Designing a minibinder for a tail assembly chaperone

The target is a tail assembly chaperone: MAKQTTSPAEAEAKGIETQQVAYGGHAYEVPATVDDWPIEALEAAERGLPSTLLRSVLGPAQYGAFKARHNTVKDLRALSDAIAEASGFTASLGN

The starting binder is: SDEEILRRLEEIAAAGVTRESFEEAKRYARENRPFISPRTRISIILSLFFFGLKVEEEELKNQ

A model of the two together, with the target as the first chain:
């Protein structure tokens, strides 16, 4: 079973901090720093796979909920942009 | 230094949200990769990824 069933308190005890990213009236929890992103997200970015990157960062439960509410490519880009902005990869090219 | 390389990448991207700017930014990052710290390489990979998504969106608007 994936570590995603680990309690939020256990994740905080290991020093993994999260932040909320809002889209479409819902909040999504993502790691607060890129250092805590899954390696799979970096691999997806290297291969140009936006849906894979988003799924990796959100985890399967949050990604599934996102798709149930917003099932278009436009929505995928919009949430990805919001995550990029929150993580310091702004739409205007910032670090 | 990491700062110089990041600044140059930002300058390349500021030229426009275009295929040309994106390809130049990728080439610059690839050519300078050995001079970039491992942590900054990750930031550059992700920044280029998100810039590439914007370039794709812009290209679709113009088709």
């Amino acid at each position: 079973m994936a570590k995603q069933t680990t309690s939020p308190a256990e994740a905080e005890a290991k020093g993994i901090e999260t932040q909320q990213v809002a889209y479409g009236g819902h909040a999504y929890e993502v790691p607060a720093t890129v250092d805590d992103w899954p390696i799979e997200a970096l691999e997806a970015a290297e291969r140009g796979l936006p849906s894979t990157l988003l799924r990796s960062v959100l985890g399967p439960a949050q990604y599934g909920a996102f798709k149930a509410r917003h099932n278009t490519v436009k929505d995928l880009r919009a949430l990805s942009d919001a995550i990029a902005e929150a993580s310091g990869f702004t739409a205007s090219l910032g670090n | 230094s990491d700062e110089e390389i990041l600044r140059r990448l930002e300058e390349i991207a500021a030229a426009g949200v275009t295929r040309e700017s994106f390809e130049e930014a990728k080439r610059y990052a690839r050519e300078n990769r050995p001079f970039i710290s491992p942590r900054t390489r990750i930031s550059i990979i992700l920044s280029l990824f998100f810039f590439g998504l914007k370039v794709e969106e812009e290209e679709l608007k113009n088709q």

All structures and binding outcomes here are computed predictions, and none has been checked by experiment.

Would a variant with binder mutations I42->W, F51->M and E57->W bind less well than the starting design, our first reference?

Result: Yes, it is predicted to bind less well. In the reference, these positions touch target L42, L93 and R77, respectively. The variant cannot be placed reliably on the target; two bulky tryptophans may be hard to accommodate.

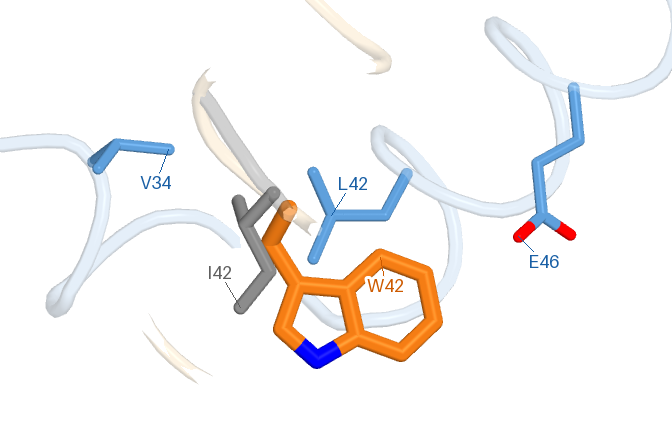
I42->W near target V34, L42 and E46, with the old side chain gray, the new one orange and target residues blue. Here and below, any dashes link polar atoms that lie close in one sampled model; the text follows the consensus of the predictions, so the two can differ.

Which direction does binding move with L6->A, I42->K, K54->R and E57->H?

Result: Downward, in the prediction. Binder L6 and K54 have no steady contacts to lose, whereas I42 rests against target L42. A charged lysine may suit that greasy neighbor poorly, but the variant's placement is too uncertain to tell.

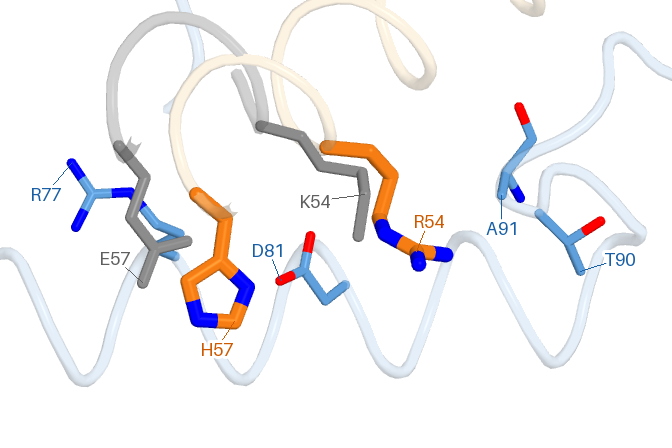
K54->R and E57->H with target R77, D81, T90 and A91.

What happens to binding with L6->Q, S47->V and F49->L?

Result: Predicted binding gets much weaker. Binder F49, on the third helix, normally nestles among target A45, G48, L49, P50 and L53. No dependable complex emerges, perhaps because leucine cannot cover that patch as the ring does.

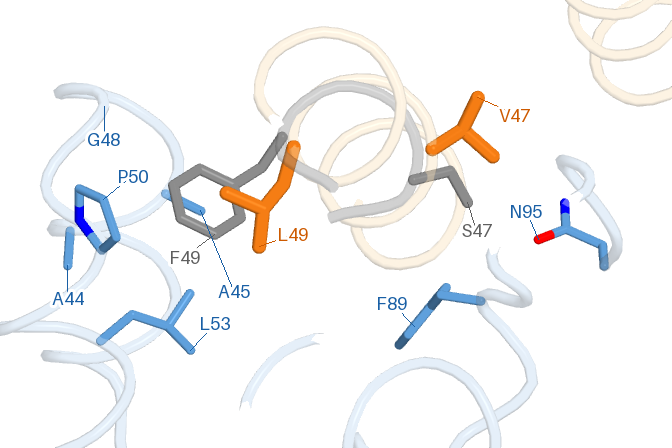
F49->L and S47->V, overlaid on the reference pose, with target A44, A45, G48, P50, L53, F89 and N95.

Would R39->Y, S47->L and E57->D tighten or loosen the grip?

Result: Loosen it, as modelled. Tyrosine cannot replace the salt bridge from binder R39 to target D35. That is a plausible cost, though the new contacts are unresolved.

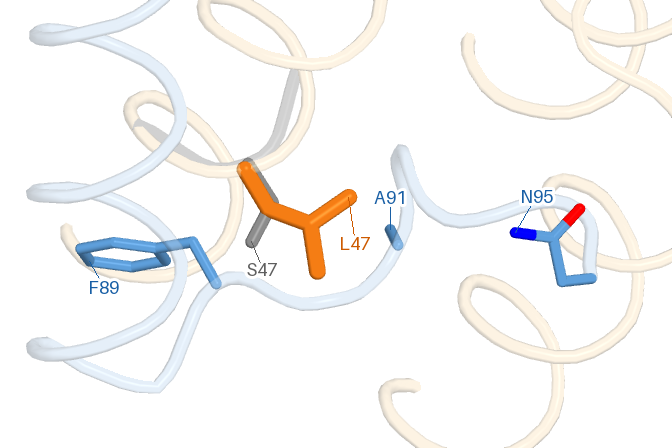
S47->L with target F89, A91 and N95.

Do F49->I, F51->Y and E57->W make a stronger binder, a weaker one, or no difference?

Result: A much weaker predicted binder. Again the binder loses its F49 ring, and again it finds no clear position. A branched isoleucine may fit poorly there, although the other mutations could contribute.

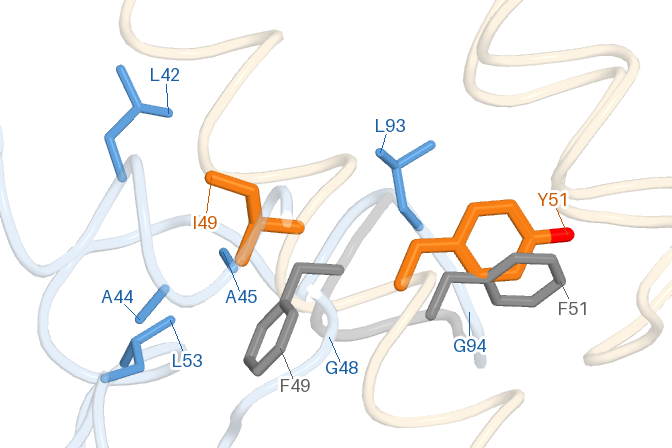
F49->I and F51->Y with target L42, A44, A45, G48, L53, L93 and G94.

Would L6->P, I42->Q and F50->Q bind less well than the reference?

Result: Yes, far less well in the prediction. Binder F50 ordinarily lies against target W37, S80, A84 and F89. Glutamine is polar for that largely hydrophobic patch, and proline could disrupt the first helix. Either might explain why no convincing complex forms.

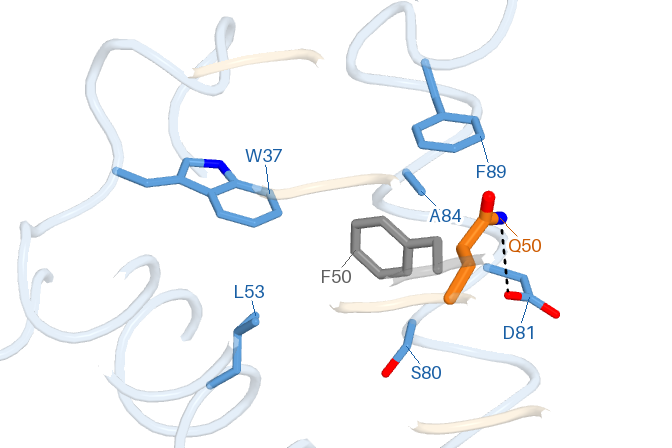
F50->Q with target W37, L53, S80, D81, A84 and F89.

Which way does binding move with R39->E, I42->Y, F49->M and E57->I?

Result: Sharply downward, as computed. The binder gives up the F49 ring and turns the positive partner of target D35 negative. Both look costly, but there is no trustworthy arrangement to inspect.

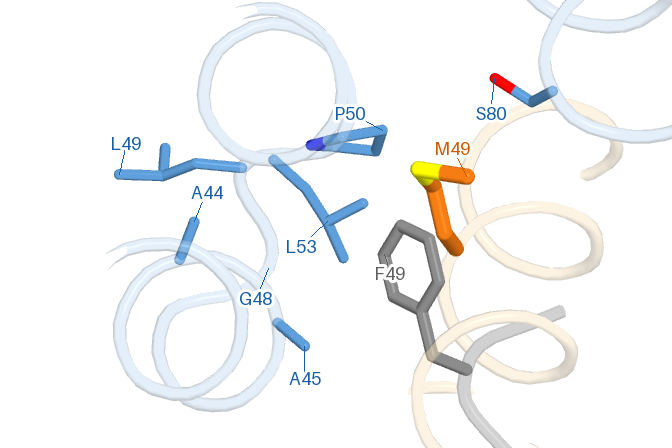
F49->M with target A44, A45, G48, L49, P50, L53 and S80.

What happens if we go with L6->A, S43->R and S47->F?

Result: Predicted binding improves greatly. Both serines only graze target F89. Now binder R43 forms a salt bridge with target D35, hydrogen bonds to T33 and the backbone of L93, G94 and N95, and leans on V34 and L93. Binder F47 covers target F89 and L93.

Binder A6 and I44 also meet target L93 as binder A13 lets go, and binder E10 reaches target A91. Together, the mutations appear to fasten the target's C-terminal tail. This variant becomes the reference.

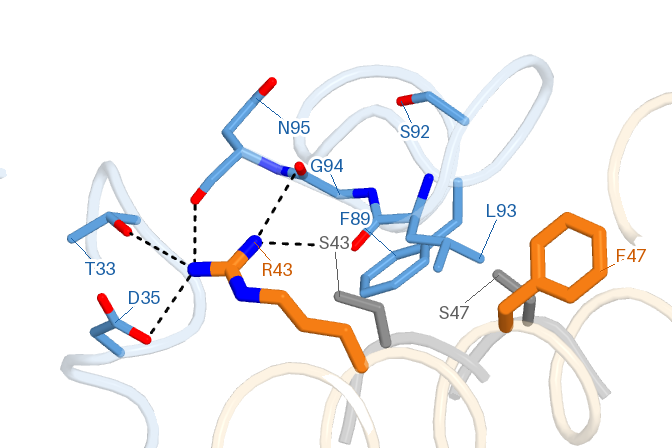
S43->R and S47->F with target T33, D35, F89 and S92 through N95.

Would I5->V, I36->V, R43->H and I45->T tighten or loosen the grip?

Result: Loosen it considerably, by prediction. Histidine merely brushes target F89 and seems too short to rebuild arginine's network. Binder T45 keeps target L42 but loses E46, while binder A6 and E10 release the tail. Neither valine makes steady contact.

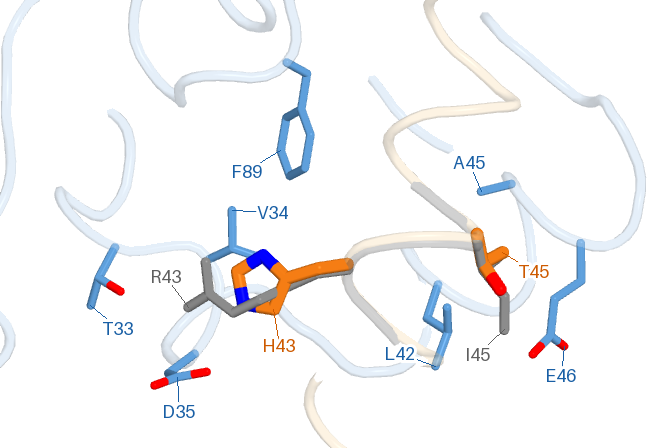
R43->H and I45->T with target T33, V34, D35, L42, A45, E46 and F89.

Is the variant with E10->K, R43->Y and L53->R stronger, weaker or unchanged?

Result: Much weaker, as modelled. Binder Y43 touches target V34 and F89 but makes none of arginine's polar links, and binder K10 only skims the tail. Binder R53 also sits close to target R77, where like charges may repel.

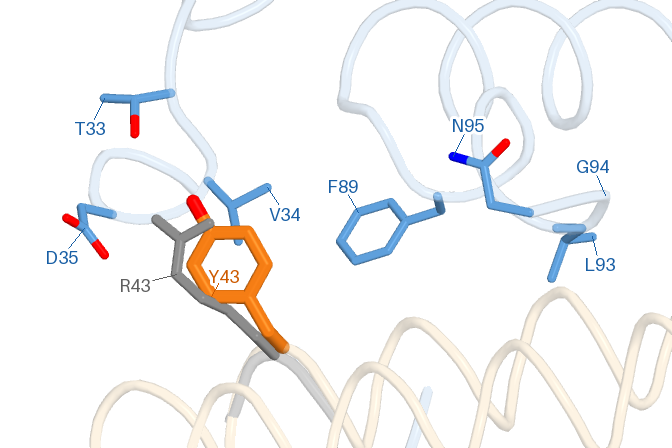
R43->Y with target T33, V34, D35, F89 and L93 through N95.

Would A6->L, R33->W and I45->T bind less well than the reference?

Result: Yes, predicted binding falls steeply. Binder position 6 loses target L93, binder T45 loses target E46, and the tryptophan makes no steady contact. Although unmutated, binder E10 leaves the tail and R43 loses its salt bridge, suggesting that nearby changes can unsettle this network.

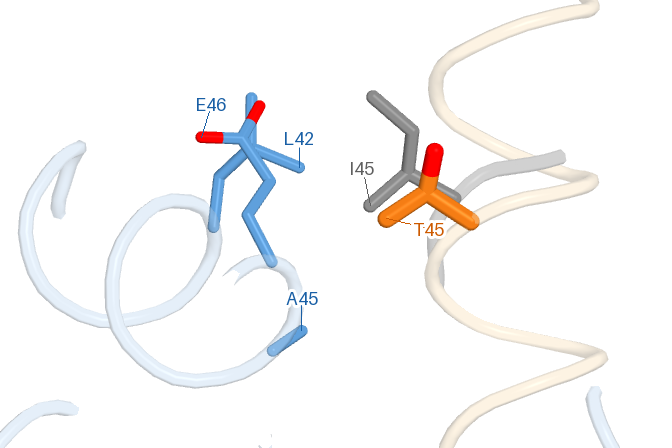
I45->T with target L42, A45 and E46.

Where does binding go with A6->L, R43->Y and I45->T?

Result: Downward, in the prediction. Arginine's network gives way to a tyrosine against target F89, which binder F47 no longer covers. Binder positions 6 and 44 lose target L93. The contacts do not explain why this drop is smaller than the previous one.

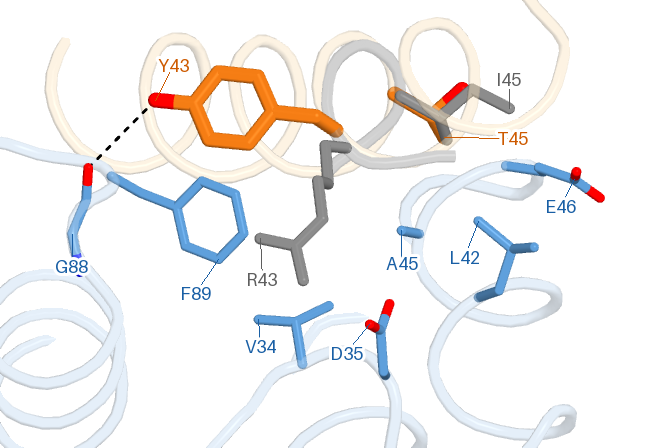
R43->Y and I45->T with target V34, D35, L42, A45, E46, G88 and F89.

What happens with E10->Y, L46->Y, F49->V and F50->L?

Result: Computed binding gets far weaker. Both phenylalanines shrink, while a larger tyrosine replaces the leucine facing target W37 and F89. The variant has no reliable placement, plausibly because its hydrophobic face no longer matches the target's shape.

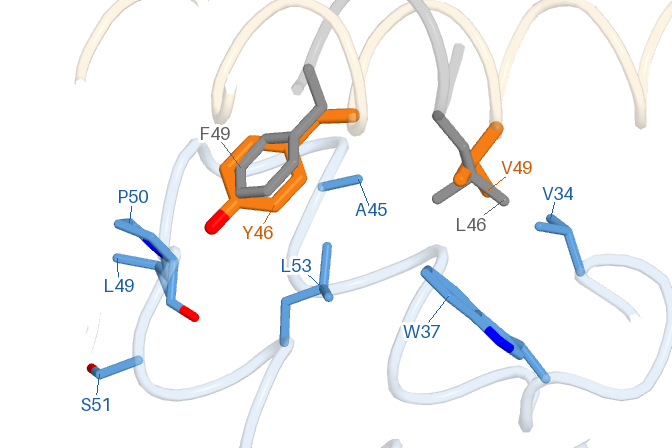
L46->Y and F49->V with target V34, W37, A45, L49, P50, S51 and L53.

Would F22->Y, P38->S and L46->I tighten or loosen the grip?

Result: Tighten it, as predicted. Binder I46 meets target W37 and F89 just as leucine does, and positions 22 and 38 make no steady contact. Binder K54 gains a hydrogen bond to the target's T90 backbone, while binder E10 and F50 lose target A91 and L53, respectively. Removing proline might let the third helix settle differently, but no mutation can be credited alone. All three enter the reference.

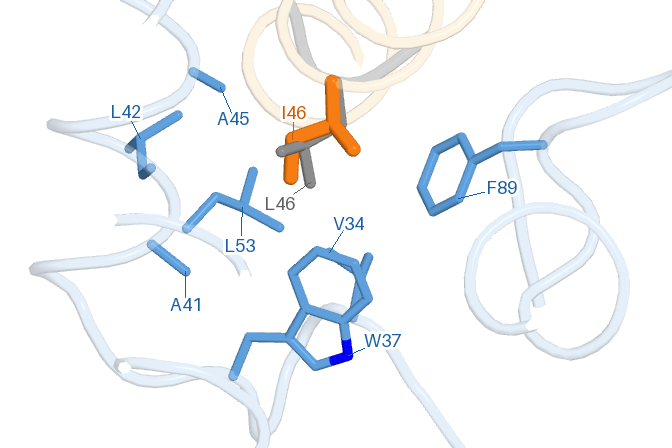
L46->I with target V34, W37, A41, L42, A45, L53 and F89.

How should we sort R39->M, R43->K and L60->F: stronger, weaker or no change?

Result: A much weaker predicted binder. Both salt bridges to target D35 disappear, although binder M39 still touches it. Binder K43 stays positive yet only grazes the tail, suggesting that arginine's branched, hydrogen-bonding tip matters beyond charge. Binder F60 finds no steady partner.

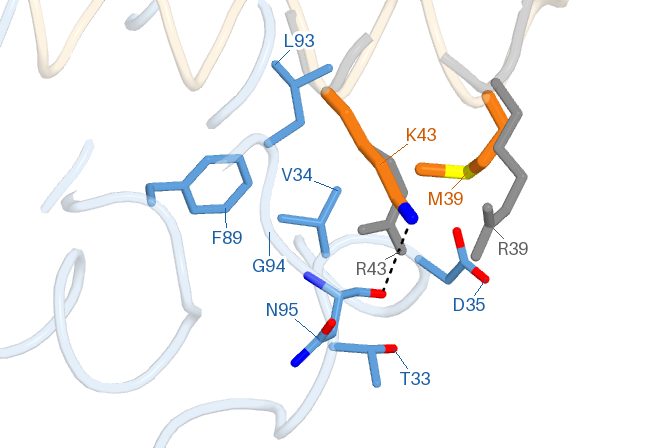
R43->K and R39->M with target T33, V34, D35, F89 and L93 through N95.

Would I36->V, I42->T, I45->T and G52->N bind less well than the reference?

Result: No, it is predicted to bind better. The threonines keep the isoleucines' partners: target L42 for binder T42, and target L42, A45 and E46 for binder T45. Binder V36 and N52 have no steady partners, so contacts do not explain the gain. Still, I45->T, present in earlier losing variants, is evidently acceptable in this company. All four mutations carry forward.

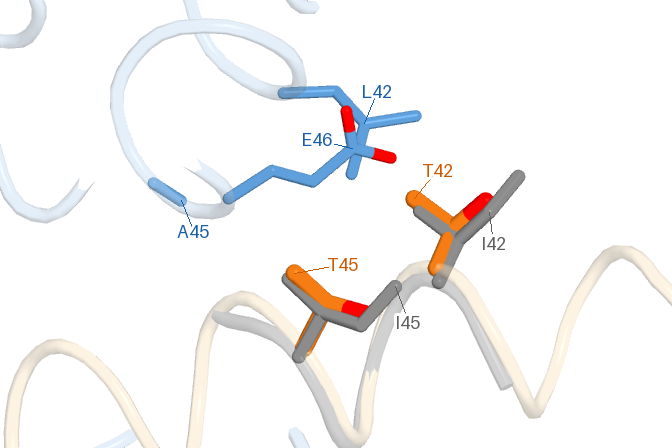
I45->T and I42->T with target L42, A45 and E46.

Which direction does binding move with E10->R, R39->K and F50->I?

Result: Far downward, as modelled. The mutations reverse a charge beside target S92, shorten a partner of target D35 and remove the ring against target W37 and F89. With no dependable complex, their effects cannot be separated.

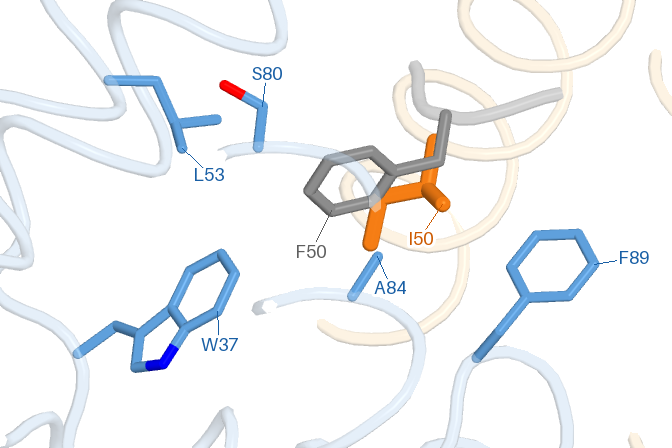
F50->I with target W37, L53, S80, A84 and F89.

What happens if we go with A6->G, I44->M and F50->Y?

Result: Very little; predicted binding is roughly unchanged. Binder Y50 retains target W37, A84 and F89 but not S80, so another aromatic ring seems acceptable. Binder G6 and M44 only brush target L93, whose backbone gains a hydrogen bond from binder E10. The reference stays.

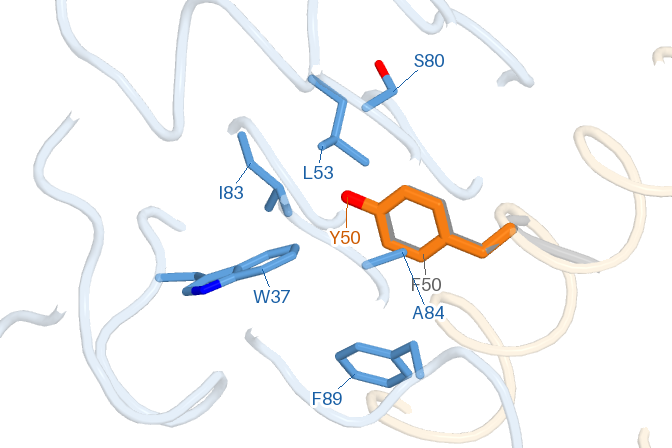
F50->Y with target W37, L53, S80, I83, A84 and F89.

The best design overall, predicted to bind far better than the start, is: SDEEIARRLEEIAAAGVTRESYEEAKRYARENRPFVSSRTRTRITIFLFFFNLKVEEEELKNQ

It carries L6->A, F22->Y, I36->V, P38->S, I42->T, S43->R, I45->T, L46->I, S47->F and G52->N.

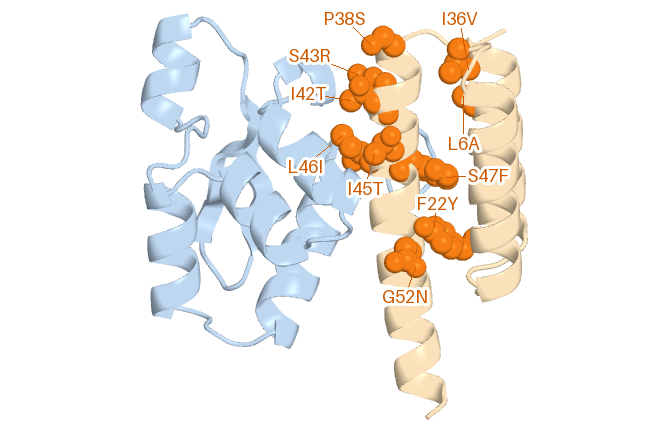
The final complex, with the target pale blue, the binder pale orange and side chains that differ from the start as orange spheres.

For this target, the predictions favor a hydrophobic face on the binder's third helix. That means phenylalanine at 49 against target A45 and G48 through P50, phenylalanine or tyrosine at 50 against target W37, A84 and F89, and isoleucine or leucine at 46. Threonine suffices at binder positions 42 and 45.

They also favor holding the target's tail, with binder R43 bonding to its backbone, binder F47 covering target F89 and L93, and a small residue at binder position 6. Binder R39 joins R43 in pairing with target D35. Because mutations come in groups, these preferences are inferences, but the patterns to avoid recur: replacing either arginine, removing the ring at 49 or 50, or restoring leucine at 6.